The target is a DUF493 domain-containing protein from Cytophagales, possibly just one domain of it.

Target sequence: MKEKFNEAAFKERLEAQTSFPTLYPFKFIVPKKSLAELKALFPNRQLVFKDSSKGNYTSVSFQLMVPNSERILEVYRKAATVEGLIAL

Starting nanobody (VHH) binder, numbered sequentially along the chain: QVQLVESGGGLVQAGGSLRLSCAASGSIERFNTVGWYRQAPGKQRELVAAILIGVITKYADSVKGRFTISRDNAKNTVYLQMNSLKPGDTAVYYCNLVVEEDDDDEMYWGQGTQVTVSS

Co-folded model of the target and the binder:
């Protein structure tokens, strides 16, 4: 499995390209049936929603001031628990 | 636009294995998120496996431990290795590459490849 082995490389790339702290834009796409689950994970965030043109999926965006690349990974791991969610 | 073509489906006995491929018409290196979905008759399309932001894999509970997603950027191809197949895995399988674009939240789909698992 290659996915876990790439976390160090991802963090290194982000830190080379970005000065921390930074305001990081998160964007997720979820099936409509999973939207409530996603909202429950980020209850104190100002989420911006946009339905897909076909209405089956919803795009969810928010920005978060993050102190380092590990915080970014923590958000993605938390979001990844939502059924059907993909991240951009 | 990127065109996606899935292949590797077919008829297989329960307990068998298949490897699905998704060939892209151009470089997939810039696509941080790639995925496989499936749709069985009478059901909605569901996410089966994904590589998120190039680093985090996720799997549907029903396939965890049996399926493995991977990508080969040099070949512009995404794979789904499917082991210990069950009749409940019968579906059309679609690959998906997500393009990061302003105000565009549509997902791009291939035509699908049929997987049929006989008992």
């Amino acid at each position: 499995m290659k996915e876990k082995f790439n976390e160090a490389a991802f963090k290194e790339r982000l830190e080379a390209q970005t000065s921390f702290p930074t305001l990081y834009p998160f964007k997720f796409i979820v099936p409509k049936k999973s939207l409530a689950e996603l909202k429950a994970l980020f209850p104190n965030r100002q989420l911006v929603f946009k339905d897909s043109s076909k209405g089956n999926y919803t795009s969810v965006s928010f920005q978060l001031m993050v102190p380092n690349s590990e915080r970014i990974l923590e958000v993605y791991r938390k979001a990844a628990t939502v059924e059907g969610l993909i991240a951009l | 636009q990127v065109q996606l073509v899935e292949s590797g489906g077919g008829l297989v006995q329960a307990g068998g294995s298949l490897r699905l491929s998704c060939a892209a018409s151009g470089s997939i290196e810039r696509f941080n998120t790639v995925g496989w979905y499936r749709q069985a008759p009478g059901k909605q399309r569901e996410l089966v496996a994904a590589i998120l932001i190039g680093v985090i894999t996720k799997y549907a509970d029903s396939v965890k431990g049996r399926f493995t997603i991977s990508r080969d950027n040099a070949k512009n191809t995404v794979y789904l290795q499917m082991n210990s197949l069950k009749p409940g895995d019968t579906a059309v399988y679609y690959c998906n590459l997500v393009v990061e674009e302003d105000d565009d939240d549509e997902m791009y789909w291939g035509q699908g490849t049929q997987v049929t698992v006989s008992s």

All structures and outcomes described here are computed predictions, and none has been measured.

The first candidate changes K to M at position 58, in the binder's CDR2. K58 lies against target A80 and hydrogen-bonds to the backbone of A80, V82 and L85. The variant's predicted affinity sinks far below that of the starting design, and no reliable pose emerges. Methionine has a similar reach but no amino group, so it presumably leaves those backbone carbonyls without a partner.

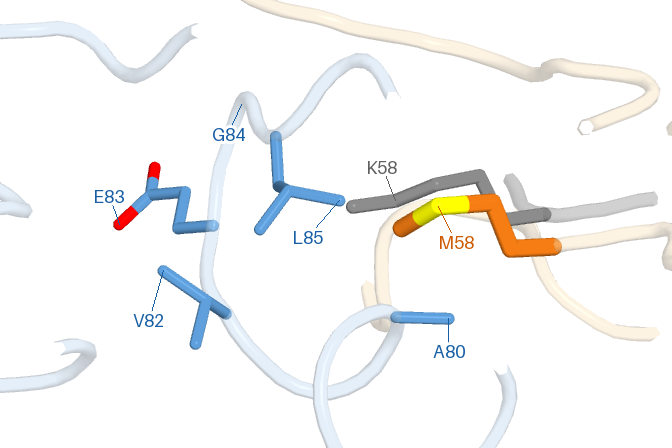
K to M at position 58 near target A80, V82 and L85, with the old side chain gray, the new one orange and target residues blue. Only one of the repeated predictions is pictured each time, with dashes for its possible hydrogen bonds; the description keeps to bonds found in a majority of the models.

Next comes E to D at position 106, in CDR3, where the glutamate makes no lasting contact with the target. The predicted call is better, and this becomes the best design so far. D106 only grazes target S53 and K54. Such light contact hardly explains the gain, though the shorter side chain may help the loop settle.

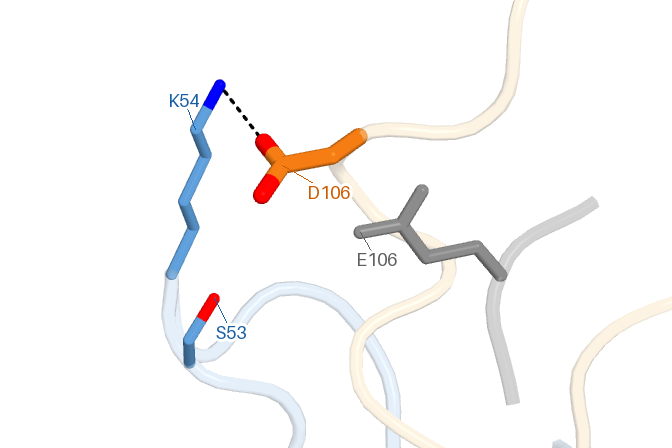
E to D at position 106 near target S53 and K54, with the old binder laid onto the new pose.

In CDR2, I to W at position 53 replaces a residue resting on target F10 and Y76. Carrying it, the binder is predicted to interact far more weakly than the best design so far. The complex cannot be placed with confidence, and the indole is probably too bulky for the space beside these aromatic rings.

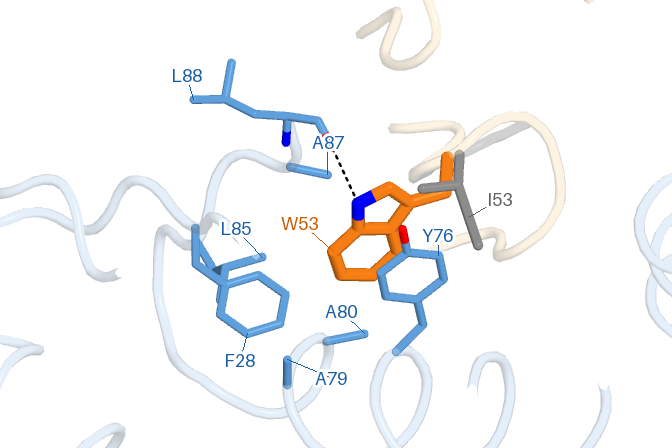
I to W at position 53, with target Y76, A80, A87 and L88.

Another candidate puts K to F at position 58, removing the lysine that bonds to the backbone of target A80, V82 and L85. For this binder, the substitution is expected to hinder binding severely. Again there is no dependable pose. Like methionine, phenylalanine cannot donate a side-chain hydrogen bond, which suggests that hydrophobic bulk is no substitute here.

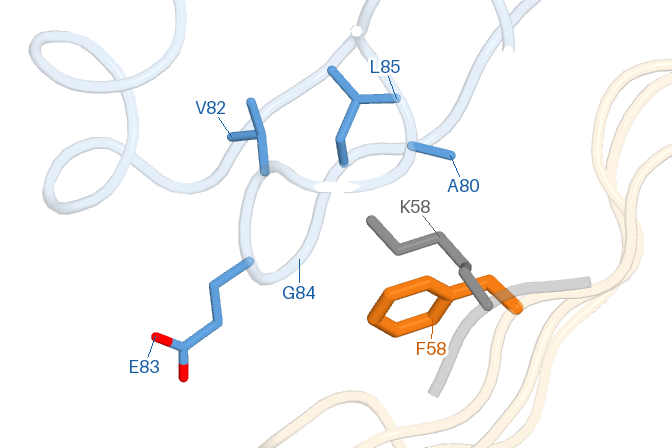
K to F at position 58 beside the target stretch from A80 to L85.

With D to S at position 102, CDR3 loses an aspartate that just brushes target K27. Predicted binding stays put, and the substitution is not kept. S102 has no persistent contact, so the aspartate seems to contribute little in this design.

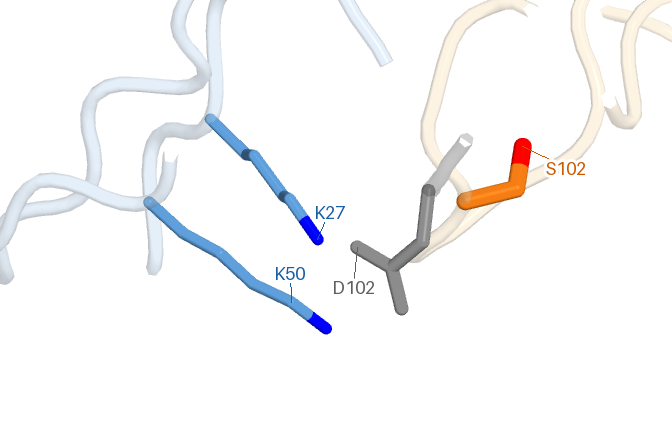
D to S at position 102, with target K27 and K50.

The next candidate combines I to F at position 56 with D to Q at position 102. I56, in CDR2, sits against target Y76 and R77, while D102 skims K27. When both are introduced, the modelled complex is weaker than the best design so far. F56 keeps the old partners and adds target L73, Q102 still skims K27, and the backbone of binder G54 gains a hydrogen bond to target N6. The added contacts do not explain the loss, and neither substitution is isolated.

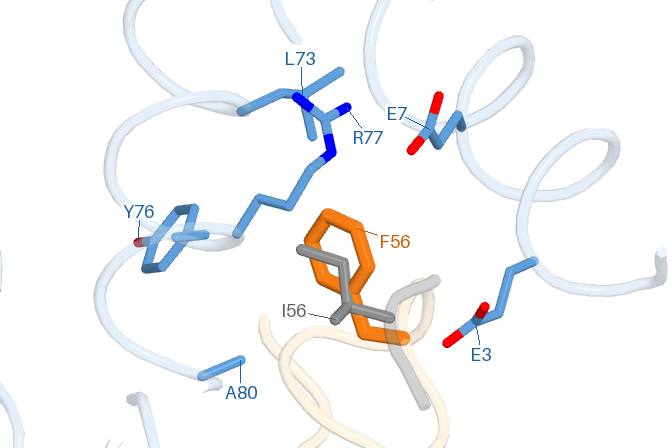
I to F at position 56, with target L73, Y76 and R77.

M to W at position 107 alters a CDR3 methionine that touched target Y57 and I86 at the start but has no stable contact in the best design so far. The variant's predicted affinity rises above that design's, and W107 is carried forward with D106. The tryptophan lies across target I29 and I86, where its broad ring plausibly covers hydrophobic surface that the flexible methionine left exposed.

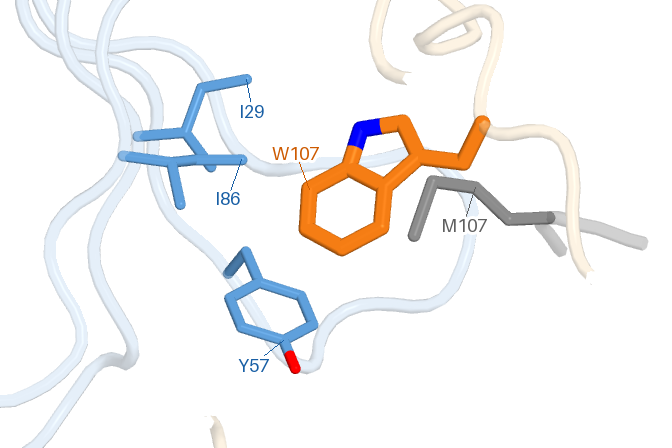
M to W at position 107 near target I29, Y57 and I86, with the old binder laid onto the new pose.

Nearby, D to Y at position 105 replaces an aspartate in faint contact with target I29. The predicted call is no difference, so D105 stays. The tyrosine settles against target I29 and S52, but the extra contact brings no evident benefit.

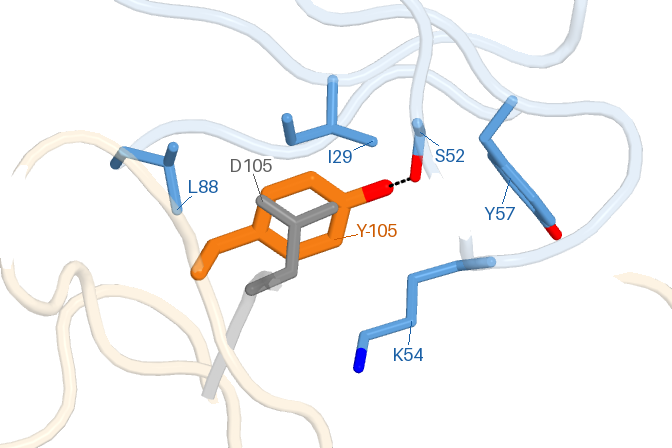
D to Y at position 105, with target I29, S52 and K54.

V to T at position 55 changes a CDR2 residue nestled against target N6, E7 and F10. Carrying it, the binder forms a predicted interaction weaker than that of the best design so far. T55 keeps N6 and E7 but loses F10. Threonine has nearly the shape of valine, with a hydroxyl in place of a methyl, and likely makes a poorer neighbor for the aromatic ring.

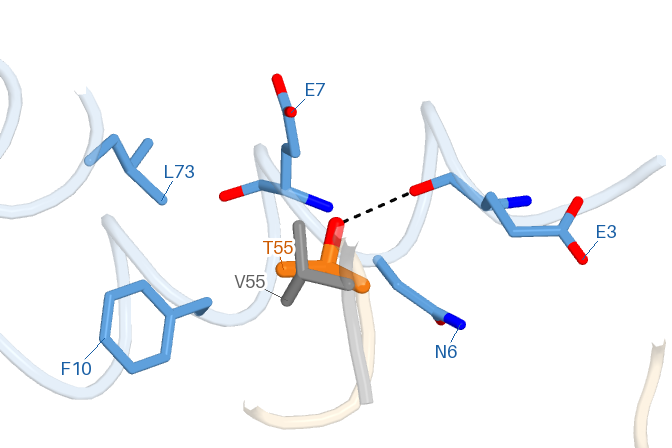
V to T at position 55, with target N6, E7 and F10.

One candidate pairs F to L at position 31 with K to G at position 58. F31, in CDR1, has no regular partner, whereas K58 bonds to the backbone of target A80, V82 and L85. For this binder, the pair is predicted to hinder binding. L31 reaches target F10, and G58 scarcely meets A80. The backbone of binder D61 gains a hydrogen bond to target E83, while binder R30 comes close to the like-charged target R13. Losing the lysine's bonds is a likely cause, though the repulsion or L31 may contribute.

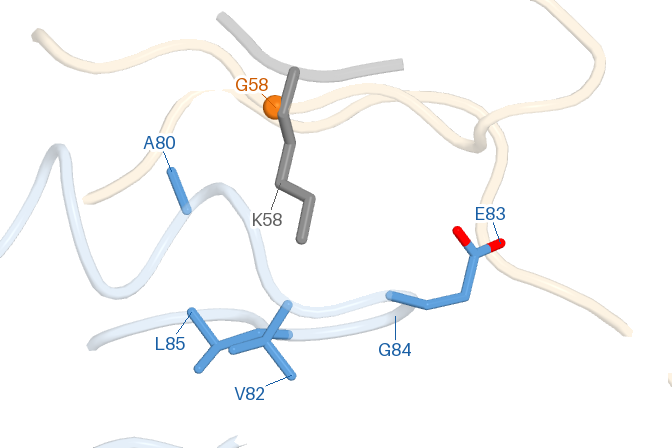
K to G at position 58, with target A80, V82 and L85.

I to K at position 53 comes together with D to G at position 103. I53 leans on target F10 and Y76, and D103, in CDR3, lightly touches target K50. Predicted binding stays about where it is, and neither is kept. K53 gives up F10 but lies along target Y76, A87 and L88, hydrogen-bonding to the L88 backbone. G103 grazes target K27, and binder E29 forms a salt bridge with target R13. These polar gains may offset the lost F10 contact, with lysine's slender chain fitting where tryptophan apparently could not.

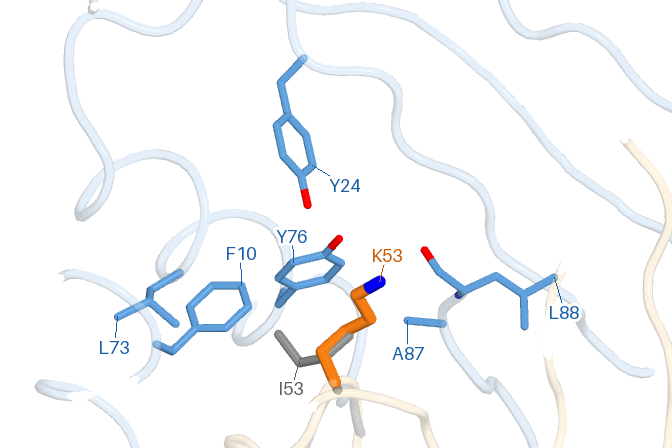
I to K at position 53, with target F10, Y76, A87 and L88.

The following candidate has T to R at position 33 and I to F at position 56. T33, in CDR1, touches target I86 and hydrogen-bonds to the A87 backbone, and I56 contacts Y76 and R77. When these are introduced, the predicted complex is much weaker than the best design so far, with no trustworthy pose. An earlier candidate with F56 kept its pose, so suspicion falls on a long arginine crowding the threonine's place, although it is not tested alone.

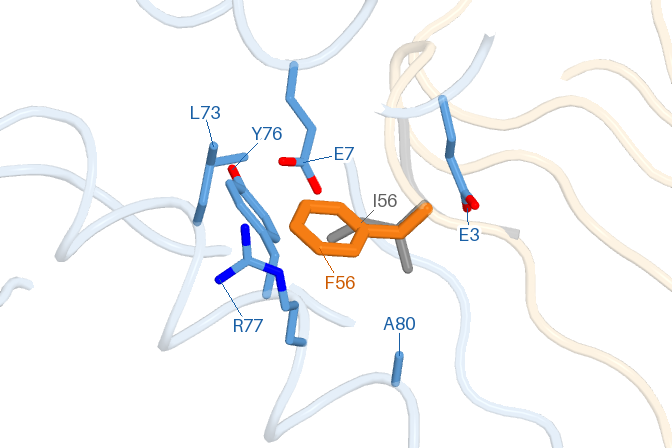
I to F at position 56 near target Y76 and R77, with the variant laid onto the earlier design's pose.

W to F at position 107 swaps the ring that covers target I29 and I86. The variant's affinity probably sinks below that of the best design so far, according to the prediction. F107 reaches the same residues, so the difference may lie in how much of their surface the smaller ring buries.

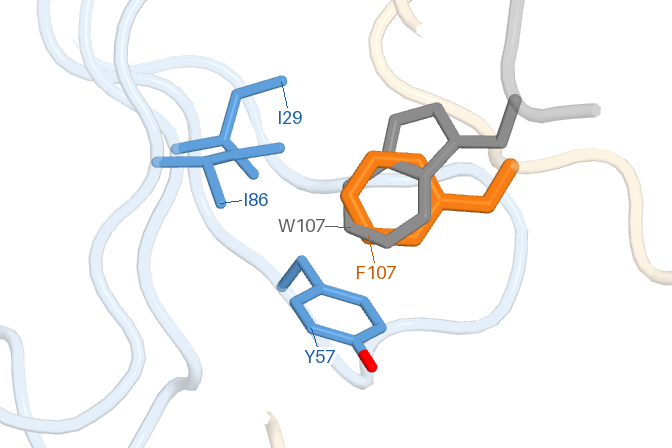
W to F at position 107, with target I29, Y57 and I86.

In CDR2, L to D at position 52 replaces a leucine set against target A80, I86 and A87. The predicted call is far worse. D52 retains I86 and A87 and hydrogen-bonds to the A87 backbone, but it loses A80 and the pose shifts. Binder I53 picks up A87, while binder I56 leaves target R77 and binder V98 leaves I86. Burying a carboxylate among these nonpolar residues probably costs more than the new bond returns.

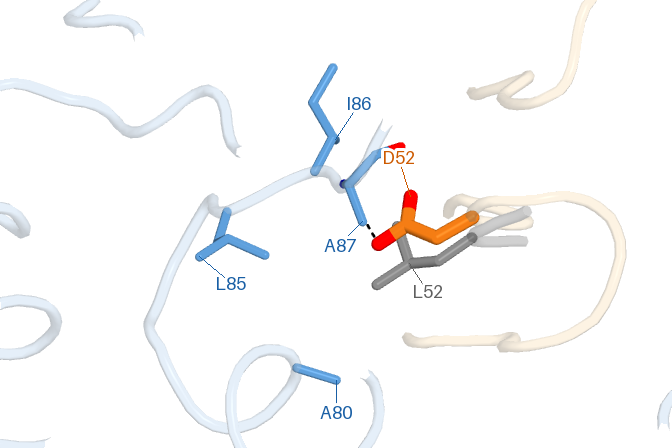
L to D at position 52, with target A80, I86 and A87.

L to M at position 52 exchanges the same leucine, with its contacts to target A80, I86 and A87, for an unbranched side chain. Carrying it, the binder is expected to interact far more weakly than the best design so far. M52 keeps all those partners, yet binder I56 again loses target R77 and binder V98 loses I86. Being hydrophobic is apparently not enough, and the shape at this position may govern how neighboring residues sit.

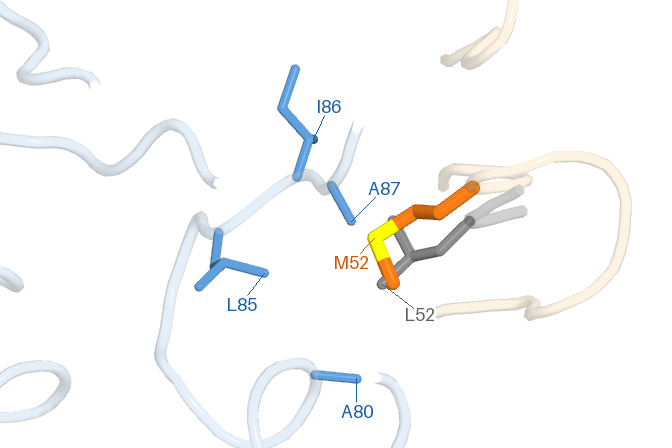
L to M at position 52, with target A80, I86 and A87.

K to Y at position 58 replaces the lysine bonded to the backbone of target A80, V82 and L85. For this binder, the substitution hinders predicted binding. Y58 rests on target E83 and hydrogen-bonds to the G84 backbone instead. Its hydroxyl finds a partner, but seemingly cannot match a charged amino group held among several carbonyls.

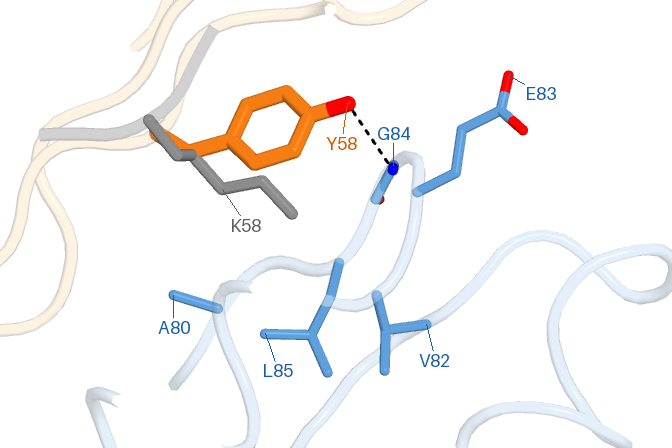
K to Y at position 58, with target residues A80 and V82 through L85.

With V to P at position 55, the residue touching target N6, E7 and F10 becomes cyclic. Predicted binding goes down relative to the best design so far. P55 keeps the same partners, so contacts do not account for the drop. Proline may constrain the CDR2 turn unfavorably.

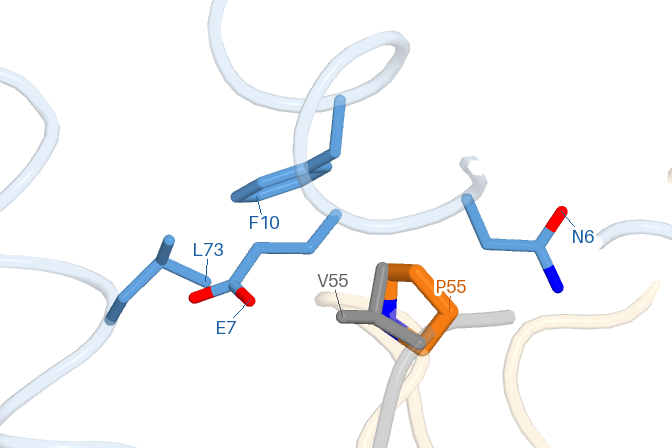
V to P at position 55, with target N6, E7 and F10.

Another candidate joins E to D at position 29 with L to I at position 52. E29, in CDR1, has no consistent contact, and L52 meets target A80, I86 and A87. When both are introduced, the modelled complex is tighter, and they are carried forward into the best design so far. D29 forms a salt bridge with target R13, while I52 contacts only I86. Binder D102 now lies against target K27, and in the framework, Q44 hydrogen-bonds to target N56 and the R45 backbone to target Y57. The salt bridge and a slightly reseated interface could both help, but neither substitution can be credited alone.

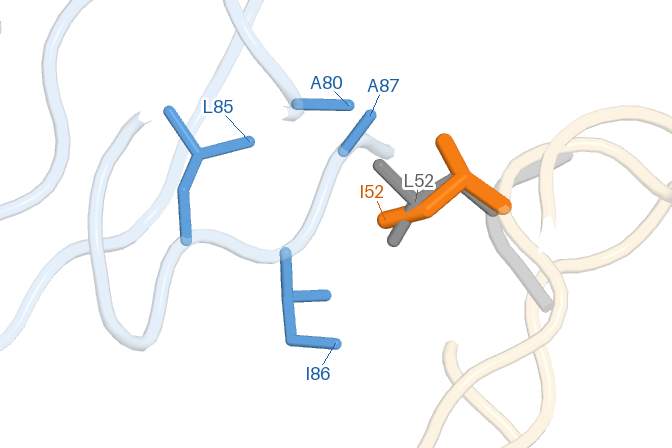
L to I at position 52, with target A80, I86 and A87.

I to S at position 53 is combined with D to N at position 102. I53 rests on target F10 and Y76, and D102 now lies against target K27 and K50, forming salt bridges with both. The variant's predicted affinity sinks far below that of the best design so far, and no credible pose is found. Serine is likely too small to cover the aromatic rings, and asparagine lacks the charge for the salt bridges. Either or both could be responsible.

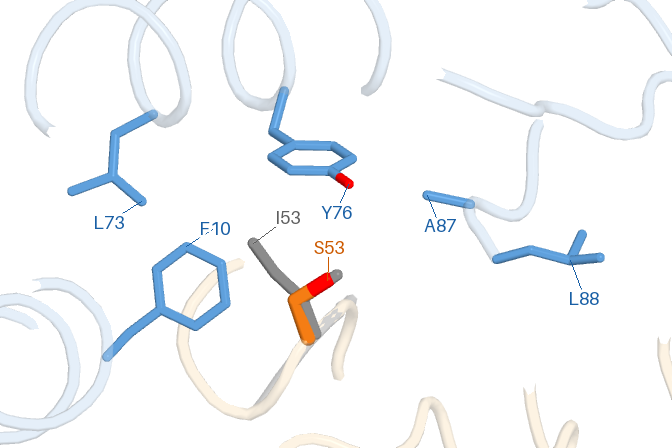
I to S at position 53 near target F10 and Y76, with the variant laid onto the earlier design's pose.

The best design overall carries E to D at position 29, L to I at position 52, E to D at position 106 and M to W at position 107. It is predicted to bind far better than the starting design, and its interface is modelled with confidence.

Final sequence: QVQLVESGGGLVQAGGSLRLSCAASGSIDRFNTVGWYRQAPGKQRELVAAIIIGVITKYADSVKGRFTISRDNAKNTVYLQMNSLKPGDTAVYYCNLVVEEDDDDDWYWGQGTQVTVSS

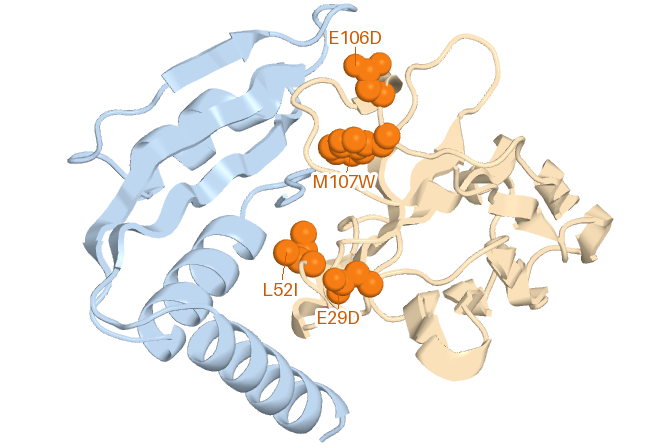
The whole final complex, with the target pale blue, the binder pale orange and the side chains that differ from the start as orange spheres.

The predictions favor a binder that surrounds target I86 with well-fitted, mostly nonpolar side chains: T33, L47, I52, V98 and W107. T33 also hydrogen-bonds to the target's A87 backbone. Position 107 does best with the broad ring of tryptophan, which extends to target I29, and position 52 with a branched aliphatic residue, leucine or isoleucine. Along the target's helices, binder I53, V55 and I56 supply compact hydrophobic contact with F10, Y76 and R77, and binder F31 joins them at F10.

The clearest polar preference is lysine at binder position 58, bonding to the backbone of target A80, V82 and L85, since every candidate that replaces it has weaker predicted binding. Around the edges, the final model pairs binder aspartates with basic target residues: D29 with R13, D102 with K27 and K50, and D105 with K54. Their individual worth is less certain, because positions 102 and 105 tolerate substitution in earlier designs.

The predictions argue against aspartate or methionine at binder position 52, tryptophan at 53, threonine or proline at 55, and phenylalanine at 107. Arginine at 33, serine at 53, phenylalanine at 56 and asparagine at 102 are also suspect, though each appears only alongside another substitution.